Engineer: One phenylalanine of the target, the bacterial endoribonuclease YbeY, meets two helices of our 87-residue minibinder at once.

The target sequence is: MLVEIINQQRTEKIAKKEWKEFALSVLQALSLEQVETTIVFVGDRKIKALNKEFRNINKPTDVLSFSYQTTETTANNEPIEEKLYAHLASFAGNYLGDVVISTQTAVVYAKKLGLTFNEEIKVLILHGLLHLCGYDHERDNGEMDELEQKLRKQLLGFTTLNIPSDS

The starting binder is: NKEYDKIEDEAKKYIEELRKIRKSGLGIKEHFLILRIIFLMKLLAAIIVGDKKGDKKLVKEAKKLYKKVKKLMKKLLKGVEEQKKKQ

A model of the two together, with the target as the first chain:
Amino acid sequence: MLVEIINQQRTEKIAKKEWKEFALSVLQALSLEQVETTIVFVGDRKIKALNKEFRNINKPTDVLSFSYQTTETTANNEPIEEKLYAHLASFAGNYLGDVVISTQTAVVYAKKLGLTFNEEIKVLILHGLLHLCGYDHERDNGEMDELEQKLRKQLLGFTTLNIPSDS
Amino acid sequence: NKEYDKIEDEAKKYIEELRKIRKSGLGIKEHFLILRIIFLMKLLAAIIVGDKKGDKKLVKEAKKLYKKVKKLMKKLLKGVEEQKKKQ
Repeated sequence: MLVEIINQQRTEKIAKKEWKEFALSVLQALSLEQVETTIVFVGDRKIKALNKEFRNINKPTDVLSFSYQTTETTANNEPIEEKLYAHLASFAGNYLGDVVISTQTAVVYAKKLGLTFNEEIKVLILHGLLHLCGYDHERDNGEMDELEQKLRKQLLGFTTLNIPSDS
Repeated sequence: NKEYDKIEDEAKKYIEELRKIRKSGLGIKEHFLILRIIFLMKLLAAIIVGDKKGDKKLVKEAKKLYKKVKKLMKKLLKGVEEQKKKQ
């Protein structure tokens, strides 16, 4: 398992070692042993531009996930055999993708939700990594929410918490 | 569809270039360029898989997306080359 942290903002101090170790604990809890990922900390200006480009939403957000993995299947749940998908899968290899977090939005949401900044960042890292693994709470039957709550309790010690990450 | 086949053949060459660049180490600007290129290529793949017959509107959209991929690839390669010249 390899987690890289990239800091591209200066408004908040980052706990690089602690948050890298937390991300590794999430991957371990998901039984993902041979994967690589990057977590990038940015400000609201950068994440707003990304949110507009990729989701067509002209607003900042707390976290965005950019998966390198291909998950398209046929109606029979078989992989789609298409040349470009095969080349993209070969390029990705064991690289899950990027989680991009705005520290400016994270500070605001931490205050609204009664969390420390450190706690909110860990919540966002967990949420972003689940998305990189293909979980999608907008298109599932609650599987992501159930897994996320289990892992919050296991890794962060929260017993109950209604915190929207990006809604 | 011959237009999709041409796009796929050319995109394969770009993916090989991306693999080489990835091994050479990346600045943050290059990191985000690759992220954008991969996203657009995934959109292209989705169109090609969904439109084997080659609907005229979808072929036009795919060509537009591929033009964006080419533009971003040129920007990436130029940036990588400029970094090498400064050494």

What surrounds that residue?

Analyst: That is the target's Phe91, in a helix with His87 and Leu88. The binder's helix 1 lies along this patch, while its helix 2 runs from the target's Ile6, past Phe54, Phe66 and Tyr68, to Tyr85. All structures and binding changes here are computed, not measured, and reflect how a model rates each variant's interface.

Engineer: What happens when the binder takes L18W and I38F?

Analyst: The variant is predicted to bind more weakly. Leu18 and Ile38 both touch the target's Phe91, and Ile38 also meets Tyr68. With the larger rings the binder sits differently: Trp18 reaches the target's Tyr95, and Phe38 finds no lasting partner. The space around Phe91 may be too tight for them.

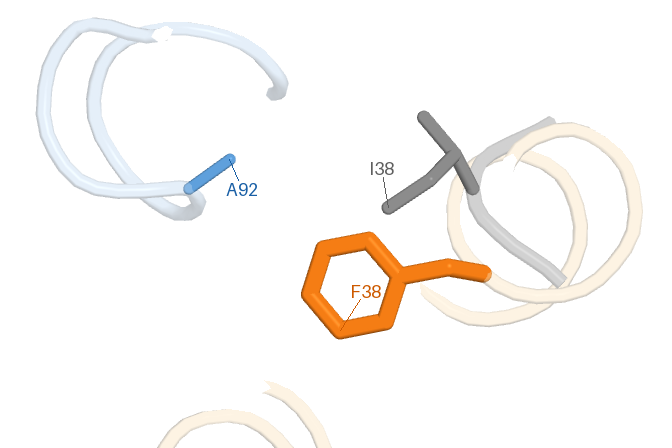
I38F near the target's Ala92, with the old binder laid onto the new pose; old side chains are gray, new ones orange and target residues blue. In every panel, a dashed line is a polar contact in that particular model; the text goes by what most predictions agree on, which may be fewer bonds.

Engineer: And I15M with F32L?

Analyst: The calculation strongly disfavors that pair. In helix 1, Ile15 rests against the target's His87, Leu88 and Phe91; in helix 2, Phe32 covers the target's Val40 and Leu50. Both replacements stay hydrophobic, so shape may matter, but the variant cannot be placed reliably enough to tell.

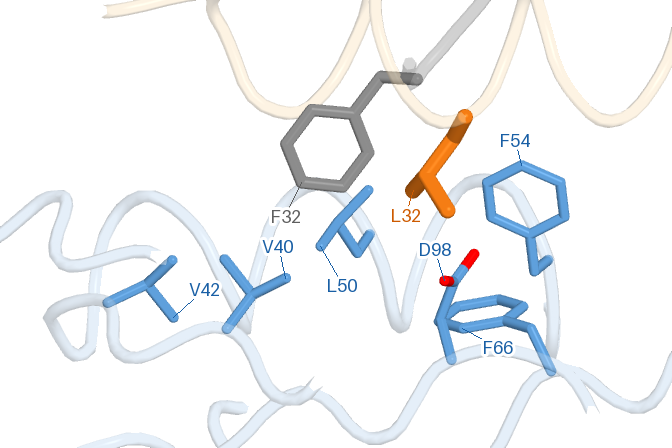
F32L with the target's Val40, Val42, Leu50, Phe54, Phe66 and Asp98.

Engineer: How about I28T and I34L, both in helix 2?

Analyst: Predicted binding is much weaker. Ile28 lies against the target's Ile6 and Gln8, while Ile34 only grazes Tyr68 and Phe91. Threonine offers less nonpolar surface than isoleucine, but with the variant's placement uncertain, I cannot single it out.

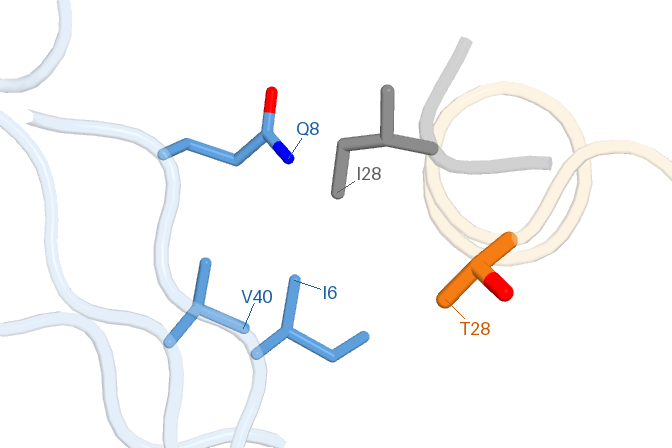
I28T by the target's Ile6, Gln8 and Val40, with the variant laid onto the earlier pose.

Engineer: What do A11Y and M41K do?

Analyst: They are heavily disfavored, and no dependable binding arrangement emerges. The binder's Ala11 just brushes the target's Leu84, and Met41 sits against Leu88. A bulky ring may crowd the first leucine, and a charged lysine is probably a poor partner for the second.

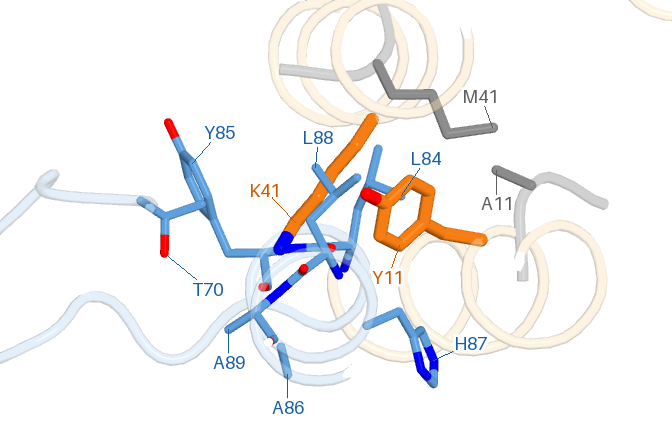
M41K and A11Y near the target's Leu84, Tyr85 and Leu88, with the variant laid onto the earlier pose.

Engineer: Suppose the replacements are I28M and A46V.

Analyst: That variant is expected to bind far more weakly. Methionine replaces the branched side chain facing the target's Ile6 and Gln8, and valine adds bulk where Ala46 skims the target's Tyr85. The predicted complex is too uncertain to show which matters.

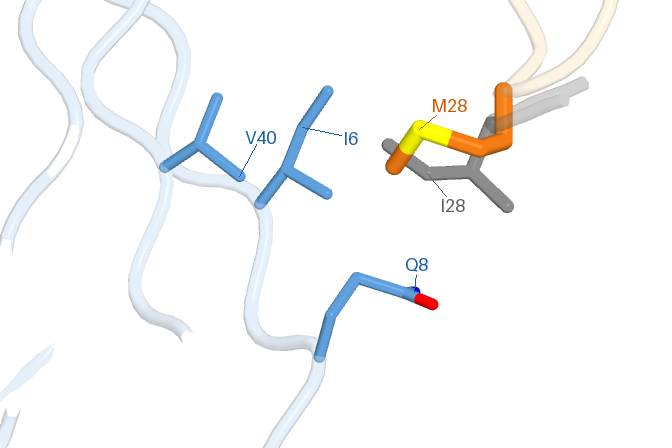
I28M by the target's Ile6, Gln8 and Val40, with the variant laid onto the earlier pose.

Engineer: What about R19L plus A45I?

Analyst: The calculation disfavors them by a wide margin, without settling on a placement. Arg19 hydrogen-bonds to the target's Ser90, which a leucine side chain cannot do, and leans on Phe91. Ala45 nestles against the target's Leu84 and Tyr85, where isoleucine may not fit.

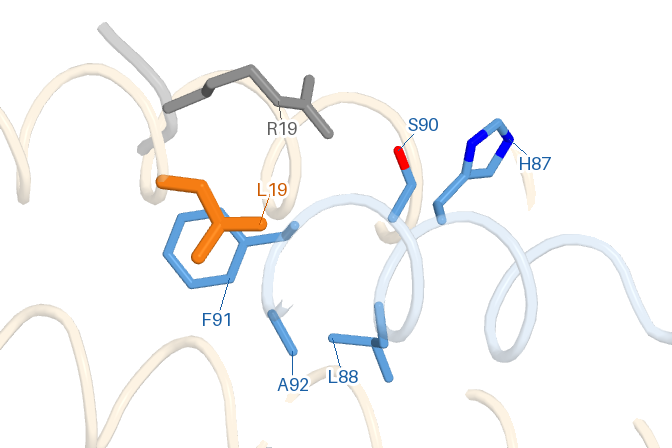
R19L near the target's Ser90 and Phe91, with the variant laid onto the earlier pose.

Engineer: Where do R36T and V49K lead?

Analyst: To much weaker predicted binding, with no trustworthy geometry. Arg36 forms a salt bridge with the target's Glu53 and lies against Phe54; threonine is short and uncharged. Val49 meets the target's Ile80, Glu82 and Tyr85. Lysine might seem suited to that glutamate, but it brings charge to the two nonpolar neighbors as well.

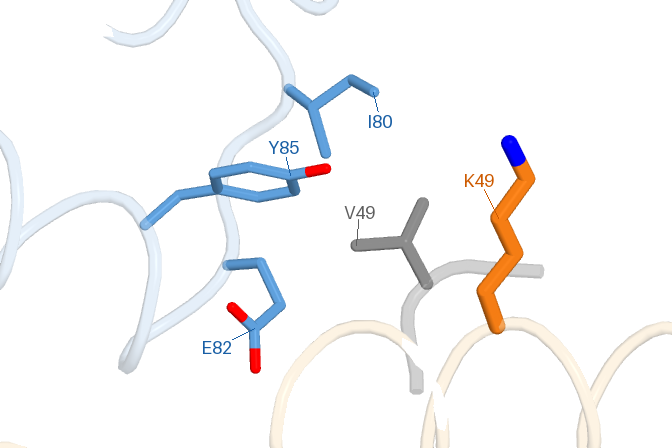
V49K by the target's Ile80, Glu82 and Tyr85, with the variant laid onto the earlier pose.

Engineer: And I15Y combined with I28T?

Analyst: This is strongly disfavored too, and its docking is unresolved. Tyrosine puts a large ring where Ile15 fits among the target's His87, Leu88 and Phe91, while threonine again trims the side chain facing Ile6. Either could be responsible, since neither appears alone.

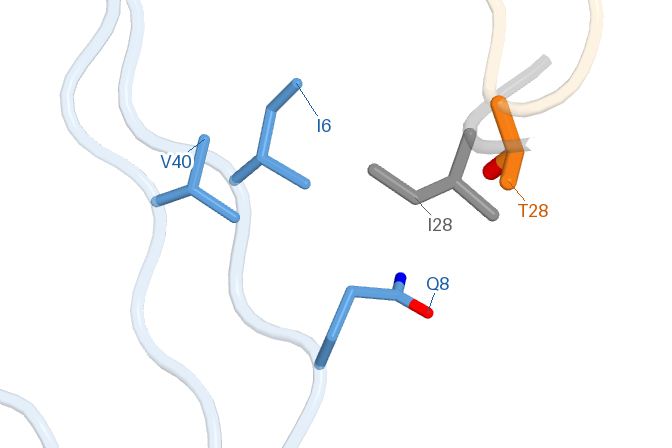
I28T near the target's Ile6, Gln8 and Val40, with the variant laid onto the earlier pose.

Engineer: How do E8W and A11L fare in helix 1?

Analyst: Modelled binding is weaker. Trp8 keeps the contact Glu8 makes with the target's Lys83, adds Leu84 and removes a like-charge approach to Glu82. Yet Leu11 holds no stable contact, and in helix 2, Met41 loses the target's Leu88 and Val49 loses Tyr85. Arg36 also nears the target's positive Lys46. Extra bulk on helix 1 may unseat its neighbor.

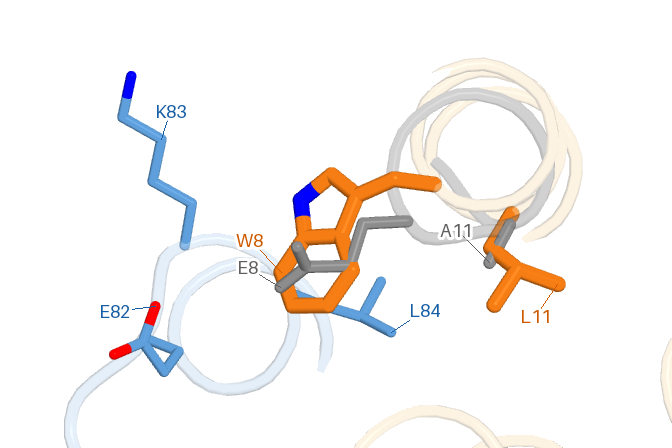
E8W and A11L with the target's Glu82, Lys83 and Leu84.

Engineer: What is the result of L35M and M41L?

Analyst: The variant is predicted to bind more tightly, and becomes the working design. Like Leu35, Met35 touches the target's Phe66 and Asp98, but it trades Phe54 for Leu50 and gains a backbone-mediated hydrogen bond with Tyr68. Its flexible chain may settle better here. Leu41 keeps the contact with the target's Leu88, and the credit belongs to the pair.

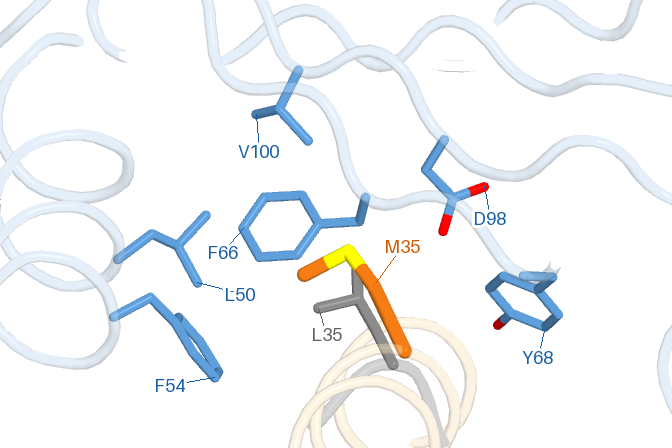
L35M among the target's Leu50, Phe54, Phe66, Tyr68, Asp98 and Val100.

Engineer: On that working design, what about I28L and I38W?

Analyst: They are sharply disfavored. Leu28 retains the target's Ile6 and Gln8. Trp38 keeps Tyr68 and Phe91, adds Thr70, Leu88 and Ala92, and hydrogen-bonds to the backbone of Ser67. Meanwhile, the binder's Lys42 loses its bond to the target's Gln69, and Lys12 approaches the like-charged Lys83. Those changes hardly explain so large a drop, but added contacts evidently do not guarantee a better prediction.

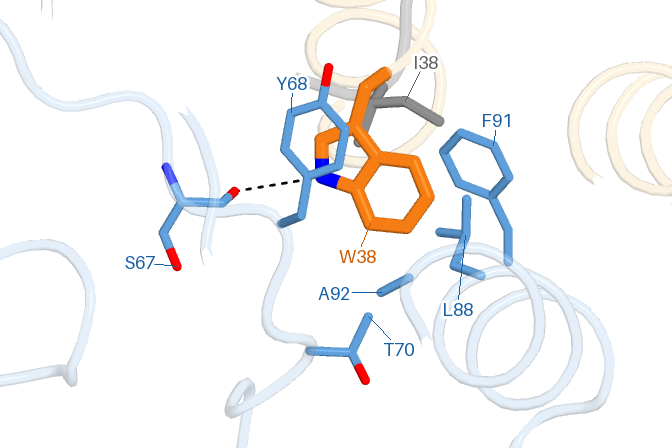
I38W with the target's Ser67, Tyr68, Thr70, Leu88, Phe91 and Ala92.

Engineer: And I38V with A46G?

Analyst: The calculation favors this variant, so both replacements join the working design. Val38 still touches the target's Tyr68 and Phe91, and Gly46 preserves the backbone-mediated hydrogen bond that Ala46 makes with the target's Tyr85. Unchanged partners leave the gain unexplained, though smaller side chains may let helix 2 seat more comfortably.

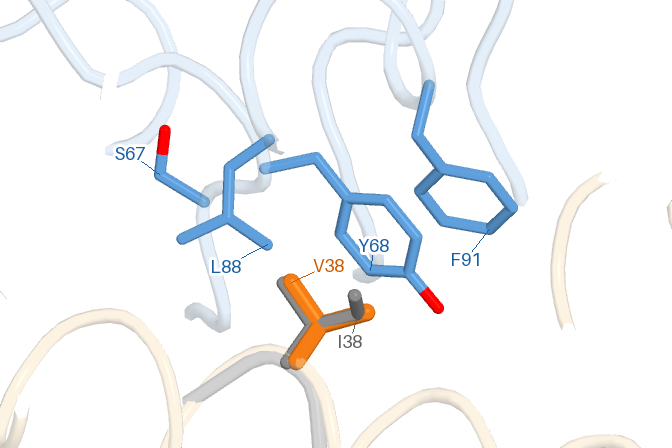
I38V with the target's Ser67, Tyr68, Leu88 and Phe91.

Engineer: What follows from I34F and R36A?

Analyst: A large loss in predicted binding. Ile34 now rests on the target's Tyr68, where a ring could crowd it. Alanine cannot reproduce Arg36's salt bridge to the target's Glu53 or its reach to Phe54. The variant has no convincing bound position, so these remain inferences.

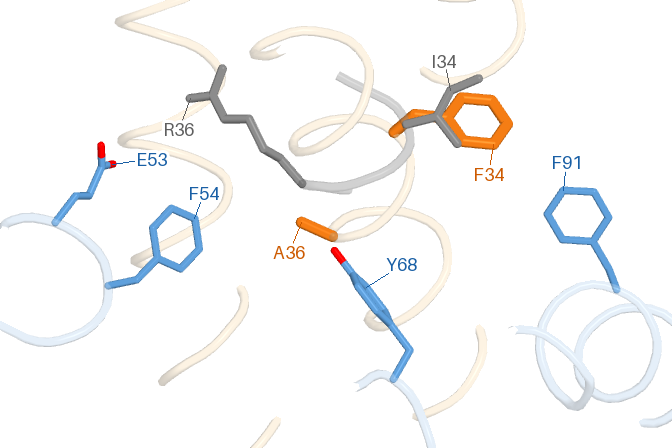
R36A and I34F with the target's Glu53, Phe54, Tyr68 and Phe91.

Engineer: How does the pair H31R and R36K compare?

Analyst: It is disfavored relative to the working design. Lys36 retains both the salt bridge to the target's Glu53 and the contact with Phe54. His31 touches the target's Ile6 and Thr38 and hydrogen-bonds to Asp98; Arg31 keeps only Ile6 and pairs with Glu4 instead. Nearby, Ile34 and Met35 lose their links to the target's Tyr68, and Leu50 passes from Met35 to Phe32. That makes position 31 the likelier cause, though it is not isolated.

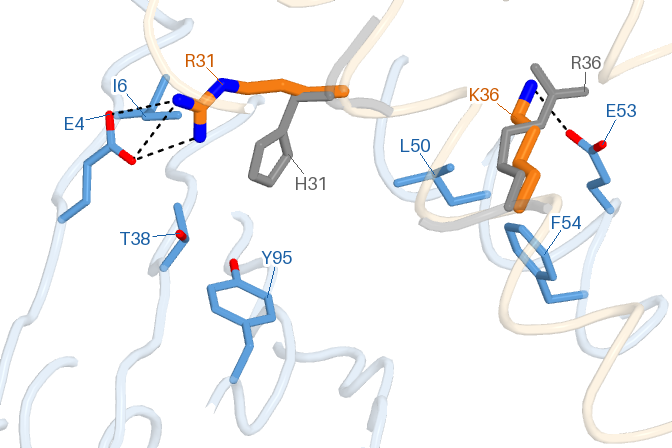
H31R and R36K with the target's Glu4, Ile6, Thr38, Glu53 and Phe54.

Engineer: What about K12V and F39M?

Analyst: Tighter binding is predicted, and the working design takes both. Val12 keeps Lys12's contact with the target's His87 and adds Lys83, which now forms a salt bridge with the binder's Asp9. Removing a positive charge near that lysine plausibly helps. Met39 keeps the target's Phe54 and Phe66 and also reaches Tyr68, although Ile34 lets go of it. Methionine may adapt to these rings more easily than the rigid Phe39.

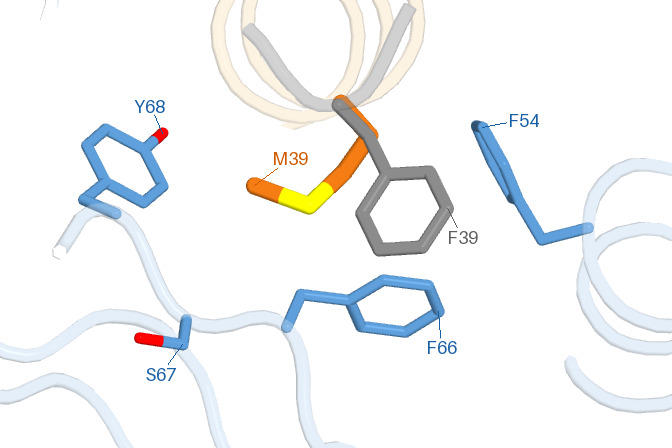
F39M with the target's Phe54, Phe66, Ser67 and Tyr68.

Engineer: And F32M with K42G?

Analyst: Predicted binding is essentially unchanged, so neither is carried forward. Phe32 touches the target's Gln8, Val40 and Lys46, while Met32 keeps only Val40. Lys42 hydrogen-bonds to the backbone of the target's Ser67 and Gln69 and touches Thr70; Gly42 merely skims Tyr85 and Leu88. The lost contacts may be dispensable, or offset in some way the structure does not reveal.

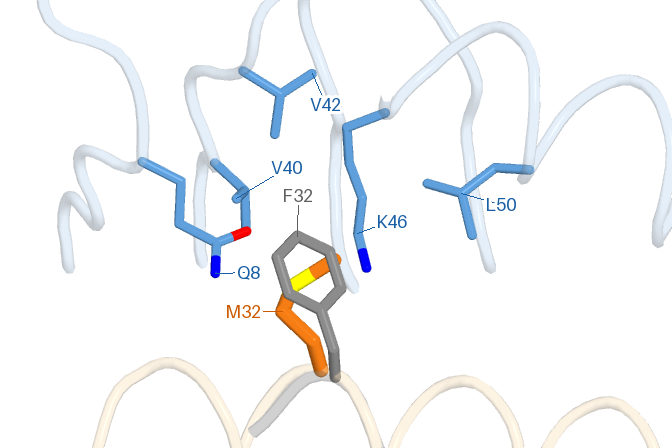
F32M with the target's Gln8, Val40, Val42, Lys46 and Leu50.

Engineer: What do E8D and L41M give?

Analyst: A variant that is strongly disfavored and cannot be positioned with any certainty. Asp8 keeps the negative charge near the target's Glu82 but shortens the side chain lying against Lys83, and aspartate is less comfortable in a helix. Met41 restores the starting residue facing the target's Leu88. It docks well enough in the starting design, which casts suspicion on Asp8, though the surroundings have changed.

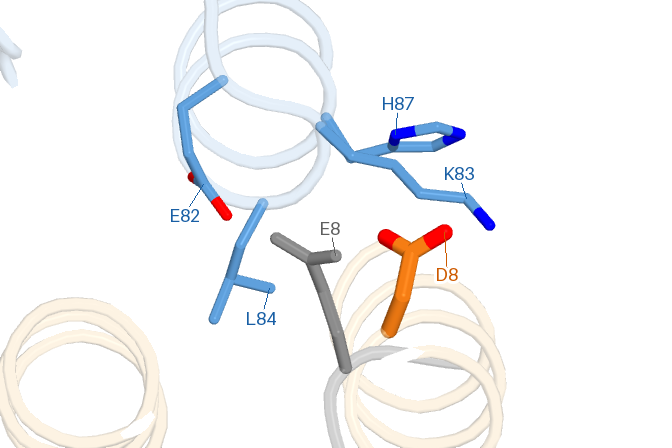
E8D near the target's Glu82, Lys83, Leu84 and His87, with the variant laid onto the earlier pose.

Engineer: And V38K with A45L?

Analyst: Much weaker binding is expected. Lys38 keeps the target's Tyr68 and Phe91 and hydrogen-bonds to the backbone of Ser67, but Leu45 leaves Ala45's partners, Leu84 and Tyr85, for Leu88. The binder shifts: its Lys23 gains contacts with the target's Tyr68 and Phe91, while Glu8 and Asp9 lose Lys83. The longer side chains probably displace helix 2.

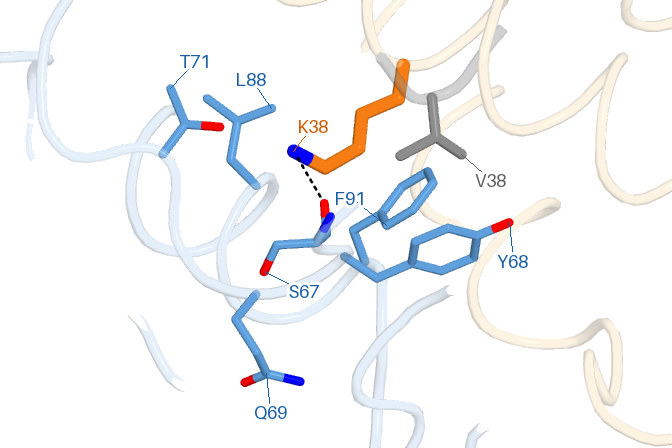
V38K with the target's Ser67, Tyr68, Gln69, Thr71, Leu88 and Phe91.

Engineer: Which design comes out best overall?

Analyst: The working design carrying K12V, L35M, I38V, F39M, M41L and A46G. It is predicted to bind far more tightly than the start, with a confidently modelled interface.

Its sequence is: NKEYDKIEDEAVKYIEELRKIRKSGLGIKEHFLIMRIVMLLKLLAGIIVGDKKGDKKLVKEAKKLYKKVKKLMKKLLKGVEEQKKKQ

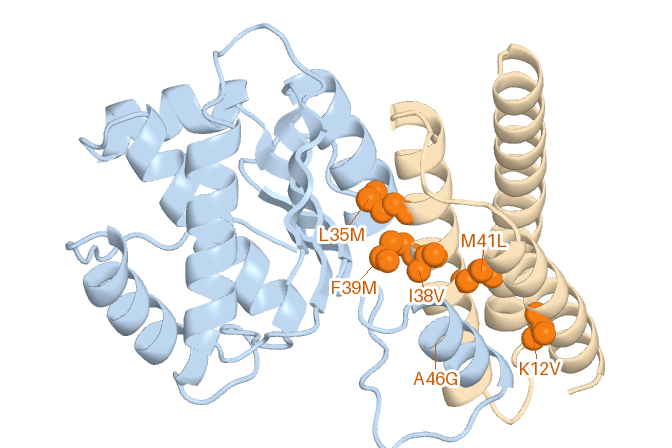
The whole final complex, with the target pale blue, the binder pale orange and side chains that differ from the start as orange spheres.

Engineer: So what does this target want from a binder?

Analyst: The predictions favor close nonpolar fit over bulk, with the caution that every replacement comes paired with another. Along helix 2, they favor flexible methionines at 35 and 39 against the target's Phe66 and its neighbors, a compact valine at 38 between Tyr68 and Phe91, and leucine at 41 against Leu88. Small residues at 45 and 46 and valine at 49 suit the region around the target's Tyr85. Isoleucines at 15 and 28 are worth retaining, since every variant changing them is strongly disfavored.

Among polar contacts, they favor keeping His31 for the target's Asp98, a long positive side chain at 36 for Glu53, and Arg19 for Ser90. Near the target's Lys83, they favor Glu8 and Asp9 with a neutral valine at 12. The binder's Phe32 and Lys42 look more negotiable. What to avoid, on these predictions, is added bulk at 11, 38 or 45, and lysine in the nonpolar contacts at 38, 41 or 49.